# Binding a hydrophobic helix on a Thiomonas DUF302 protein

A helix made mostly of leucine, alanine, valine and phenylalanine offers plenty of surface to bury, but few polar side chains to fix a partner's position. That was the problem posed by the N-terminus of the DUF302 domain-containing protein from Thiomonas. The starting design, a 94-residue minibinder with four helices, surrounded this segment and also reached a more polar patch near the target's C-terminus. All structures and outcomes here were computed, and remain plausible but untested predictions.

Target sequence: MSKFLLALAAVFVLAQGAWAQAPQVIEVRSTHTAAETLQHLEHAIQQRHLQIVAVVDHSGSAHKAGLELRPTKLVIFGNPALGTKLMQMNQQAGLGLPLKILVWEDAKHRVWLGYTNPAVFARRYDINPSAKPILIMSKALHAIAAEAAGS

Starting binder: SLYDGLTDEQIEDFDNMYDAVELSEDLKADVRDMMAIFDAGDLTDEDRARFRRTALAIFDTYAAQFGVPPDSFGGDYEADRARFDAAIDRFFAR

Each mutant was made from the current lead, the best design so far, and compared with it. Swaps always refer to the binder, and target residues are labelled as such.

## The C-terminal patch and the flanks of the target helix

The first mutant, F66I, replaced a phenylalanine in binder helix 3 that lay against target L135, S138 and K139. Predicted affinity was essentially unchanged, and the starting design stayed the lead. Isoleucine reached only target K139, and the salt bridge from binder E22 to that lysine disappeared. The contacts did not explain why these losses cost so little.

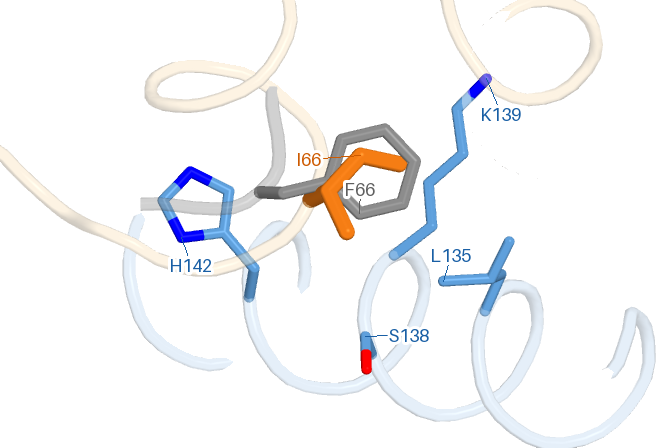
F66I, with the old side chain in gray, the new one in orange, and target L135, S138, K139 and H142 in blue. Each close-up shows one of several predicted models, with close polar atoms joined by dashes; a bond that most other predictions lack is treated as absent in the text.

Next, I11T, F73W and F91I came together. Binder I11 had touched target M1 and L6, F73 had grazed target W19, and F91 had covered target A7, A10 and V11. The mutant scored level with the current lead and was set aside. T11 only brushed its former partners and W73 skimmed target P23, while I91 retained those of the phenylalanine, suggesting that an aliphatic side chain could also cover these small nonpolar residues.

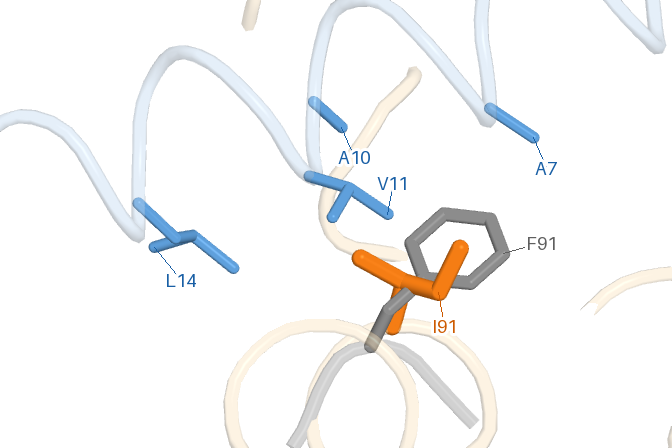
F91I beside target A7, A10, V11 and L14.

## The loop after the target helix

S72G removed the side chain of a binder loop serine that rested against target W19. The swap was predicted to stabilize the complex, and this mutant became the current lead. G72 formed a backbone-to-backbone hydrogen bond with target G17. Nearby, binder V68 reached target I26, and the D71 backbone bonded to target Q16, although binder G67 lost its bond to target H142. Glycine can adopt backbone angles that are unfavorable for other residues, which probably let the two loops fit together more closely.

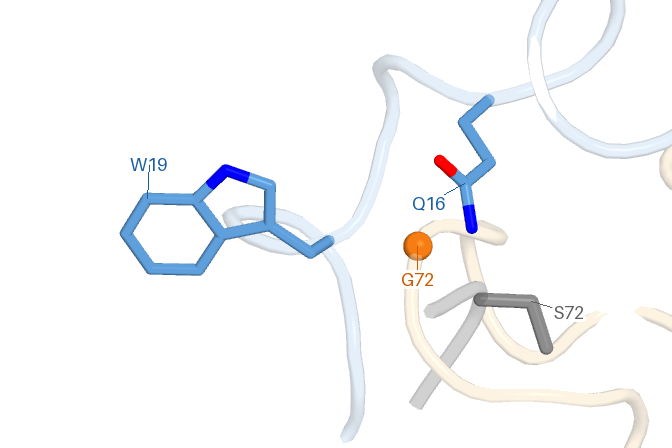
S72G near target Q16 and W19, with the old binder laid onto the new pose.

## The tip of the target helix

Y3E replaced a tyrosine near the binder's N-terminus that contacted target K3, L6 and A7 and hydrogen-bonded to the backbone of that lysine. By the score it was neither superior nor inferior, so the tyrosine stayed. Glutamate touched only target L6 and made no salt bridge with target K3. The ring's contacts at this edge may have contributed little.

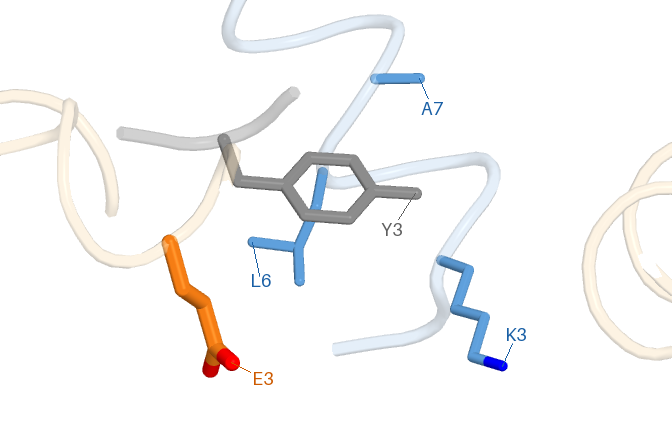
Y3E with target K3, L6 and A7.

In binder helix 2, M35E put a charge in place of a methionine lying across target S2, F4 and L5. This mutant was predicted to bind about as tightly as the current lead and was not kept. Glutamate gave up target L5 but stayed against target F4 and hydrogen-bonded to target S2. The polar gain plausibly offset the nonpolar loss.

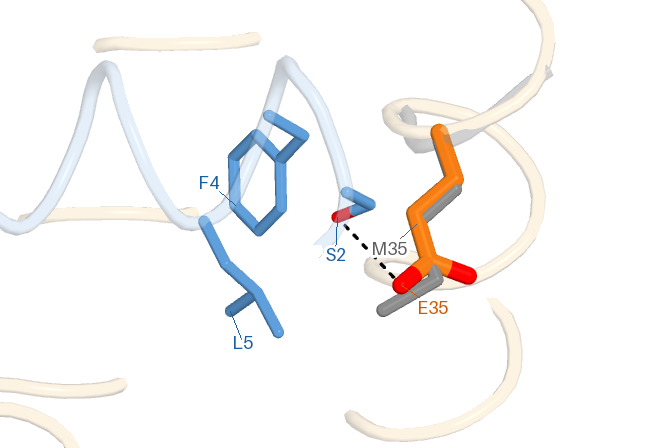
M35E next to target S2, F4 and L5.

## The binder's aromatic lining

F51Y, G74V and R83V were combined. Binder F51, in helix 3, had contacted target F4, A7, L8 and V11; G74 had lightly touched target Q21, A22 and P23; and R83 had leaned on target A15. Predicted affinity was lower. Y51 hydrogen-bonded to the backbone of target A7 and L8, V74 had no persistent partner, and V83 met target A15, A18 and W19. Binder V68 and P70 lost their contacts with target I26 and F12, respectively. Burying a hydroxyl or stiffening the loop could have been responsible, but the swaps were not tested separately.

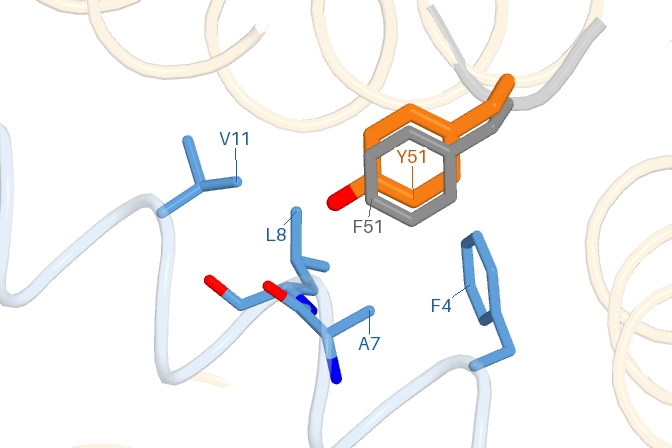
F51Y among target F4, A7, L8 and V11.

Another mutant carried F38A, G72N and F84Y. Binder F38 had covered target K3, F4 and A7, G72 had bonded to target G17, and F84 had sat against target V11, F12 and A15. It scored below the current lead. A38 no longer reached target A7, N72 made no lasting contact, and Y84 kept only target V11. Thinner coverage of the helix and loss of the loop's backbone bond were both plausible causes.

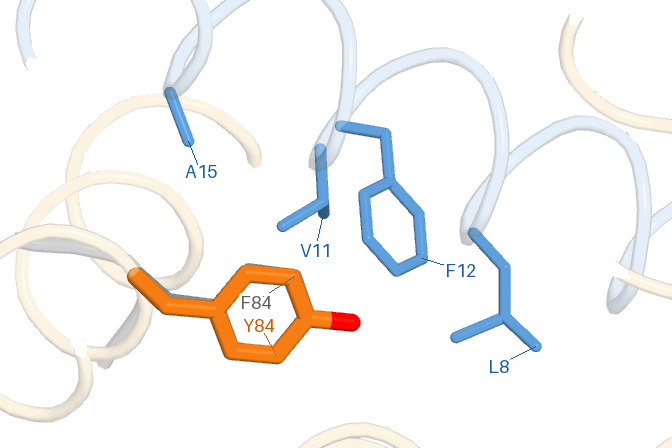
F84Y with target L8, V11, F12 and A15.

Y3F, F38L and F66Y each altered an aromatic residue. Binder Y3 and F38 had shared target K3 and A7, while F66 had met target L135, S138 and K139. Together the swaps were predicted to destabilize the complex. F3 lacked the hydrogen bond to the target K3 backbone, and L38 fell short of target A7. Y66 kept the same partners, but binder M17 and A20 both lost target L135. The added hydroxyl may have disturbed that patch, though no single swap could be blamed.

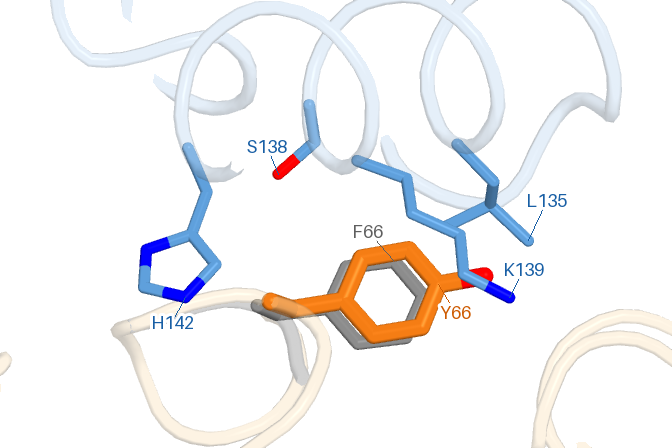
F66Y beside target L135, S138, K139 and H142.

F38I, made alone, replaced the ring over target K3, F4 and A7 with a branched side chain. Predicted affinity held steady, and the current lead was retained. Like alanine and leucine before it, isoleucine kept target K3 and F4 but missed A7. That contact therefore seemed dispensable, and its loss was unlikely to explain the previous two results by itself.

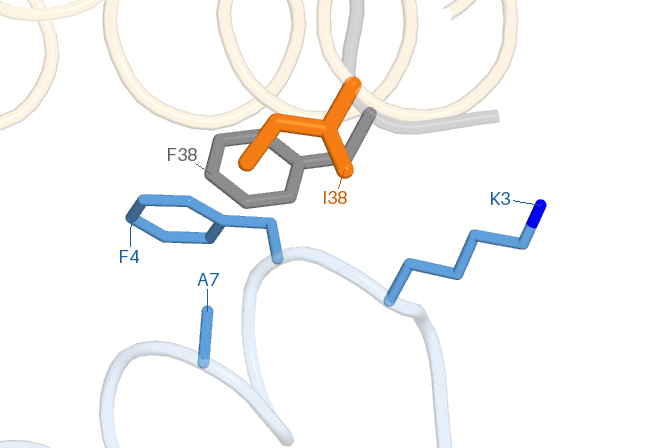
F38I with target K3, F4 and A7.

## The binder's loops and first helix

A20Q, M35H and D71L changed separate parts of the interface. Binder A20 had touched target L135 and bonded through its backbone to target K139, and M35 had spanned target S2, F4 and L5. Binder D71 had a salt bridge with target R123, a contact with target P129 and a backbone bond to target Q16. The mutant was predicted to bind far more weakly. Q20 and L71 retained only their backbone bonds, while H35 hydrogen-bonded to target S2. Placing leucine in a partly polar setting may have been costly, as may the loss of target L135 by binder positions 17 and 20.

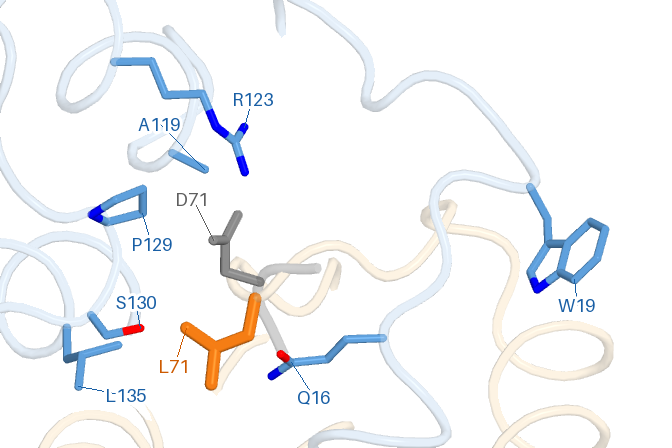
D71L with target residues including Q16, W19, R123 and P129.

L6F, A20I and R83K followed. Binder L6 had lain along target A9, A10 and V13, A20 beside target L135 and K139, and R83 against target A15. This combination was inferior by the score. F6 shifted to target A10, V13 and L14, I20 added target K132, and K83 made only glancing contacts. The bond between binder G72 and target G17 also disappeared, so the larger side chains may have gained local contact at the expense of fit elsewhere.

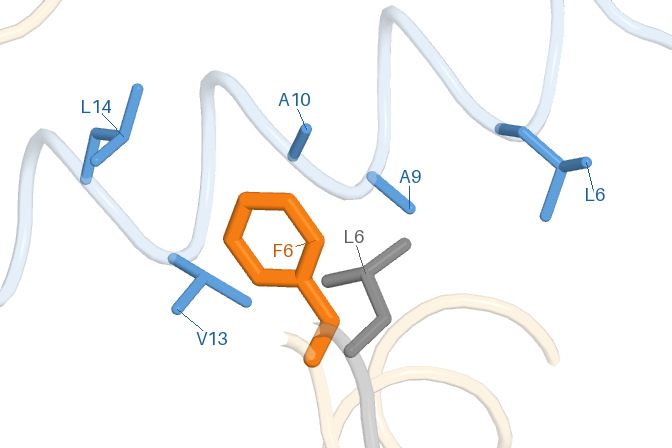
L6F alongside target L6, A9, A10, V13 and L14.

E22W, G67H and G72F all introduced rings into binder loops. E22 had formed the salt bridge with target K139, G67 had grazed target H142, and G72 had bonded to target G17. Predicted affinity was much lower. H67 reached target W19, but neither W22 nor F72 held a consistent contact, and binder A64 lost its backbone bond to target H142. The mutant apparently surrendered specific polar interactions for little new burial.

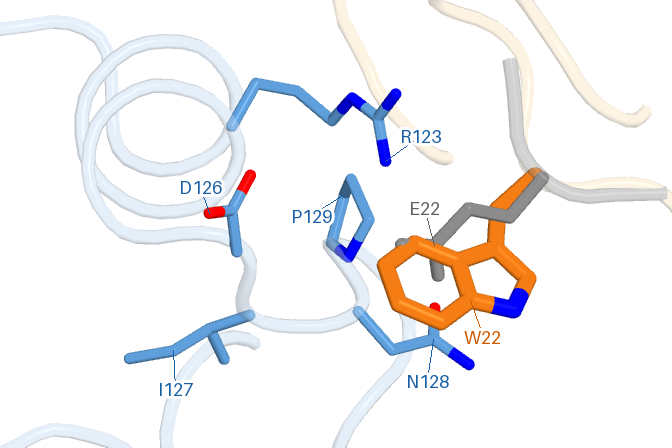
E22W with target R123, D126, I127, N128 and P129, the old binder laid onto the new pose.

F14L, D71G and G74S altered helix 1 and the loop after helix 3. Binder F14 had contacted target M1, L5, L8, A9 and F12; D71 had engaged target Q16, R123 and P129; and G74 had skimmed target Q21 to P23. The mutant was predicted to bind more tightly and became the current lead, with all three swaps carried forward. Binder L14 kept only target L8 and A9, S74 remained marginal, and G71 now made the backbone-to-backbone bond with target G17. Binder T54 and I58 gained contact with target F4. A second glycine may have eased the loop's approach while the smaller leucine let the helices settle, although their contributions could not be separated. The salt bridge to target R123 was evidently not essential.

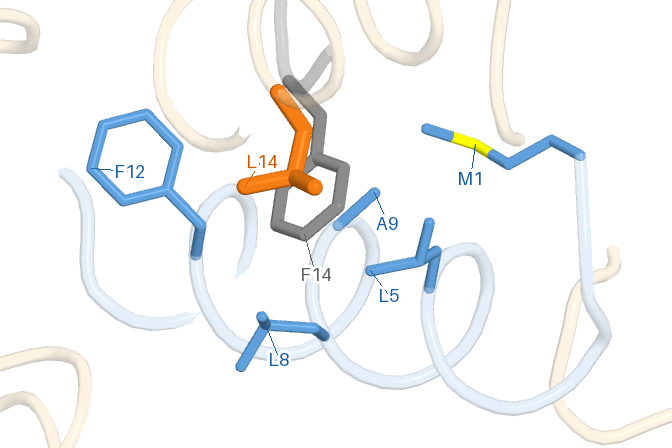
F14L with target M1, L5, L8, A9 and F12.

## The rim around the target's first residues

I11K placed a lysine where isoleucine had met target M1 and L6. It scored about the same as the current lead and was not adopted. Lysine retained both partners, probably because its hydrocarbon stem could stand in for isoleucine while its charge faced solvent.

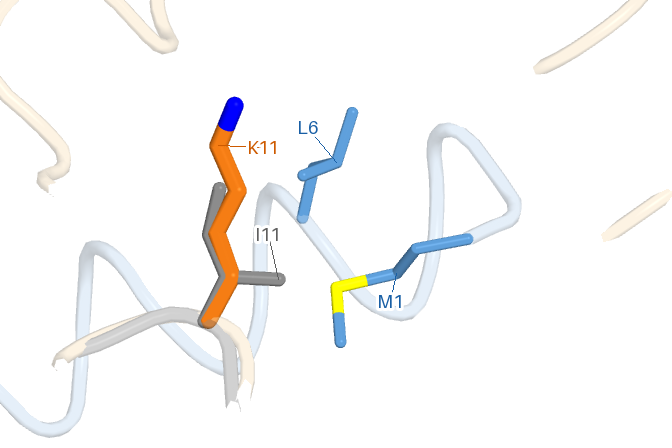
I11K next to target M1 and L6.

S1P, A20V and M35E were made together. Binder S1 had no regular partner, A20 now only brushed target L135 and K139, and M35 still crossed target S2, F4 and L5. The swaps were predicted to destabilize the complex. P1 stayed unengaged, V20 contacted target L135 and I136 and bonded through its backbone to target K139, and E35 again traded target L5 for a bond to target S2. Binder P69, F73 and F84 lost contacts with target F12, Q16 and A15, respectively. M35E had been neutral in an earlier lead, which pointed tentatively to the other swaps or to the combination.

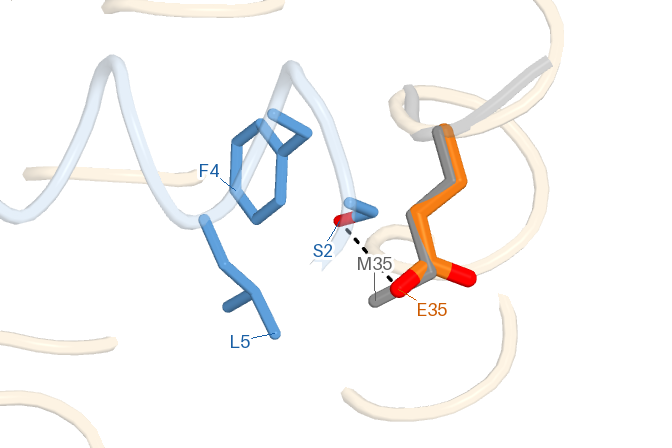
M35E beside target S2, F4 and L5.

## The whole interface

The best design was the F14L, D71G and G74S mutant, which also carried S72G. It scored far above the starting design, and its interface was predicted with confidence.

Final binder: SLYDGLTDEQIEDLDNMYDAVELSEDLKADVRDMMAIFDAGDLTDEDRARFRRTALAIFDTYAAQFGVPPGGFSGDYEADRARFDAAIDRFFAR

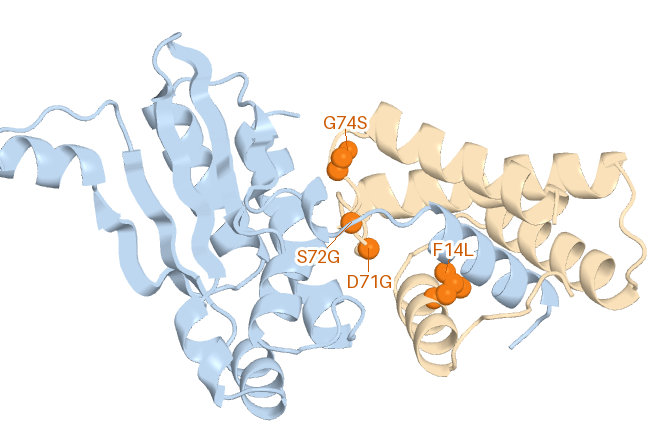
The final complex, with the target in pale blue, the binder in pale orange and the side chains that differ from the start as orange spheres.

The predictions favored a nonpolar lining around the target helix. Binder V31, M34, M35, F38, F51, T54 and I58 surrounded target F4, while binder F51, F84, A87, I88 and F91 covered target V11. Aromatic rings were not always needed: isoleucine was tolerated at binder positions 38, 66 and 91, and the best design had leucine at 14. Binder rim positions 3, 11 and 35 each accepted a charged residue.

Polar contacts appeared to position this lining. Both gains in predicted affinity included a new glycine, at binder position 72 and then 71, each time with a backbone bond to target G17. At the C-terminal patch, the best design kept binder D13, N16 and E22 paired with target N128, S130 and K139, with binder M17 and F66 against target L135.

The predictions disfavored mutants with larger side chains at binder position 20, leucine at 71, asparagine or phenylalanine at 72, or tyrosine at 51, 66 or 84. These warnings all came from combined swaps, so each remained provisional. Overall, the favored binder had a snug hydrophobic lining, a small residue at 20, and glycines at 71 and 72 in a loop that could meet the target's backbone.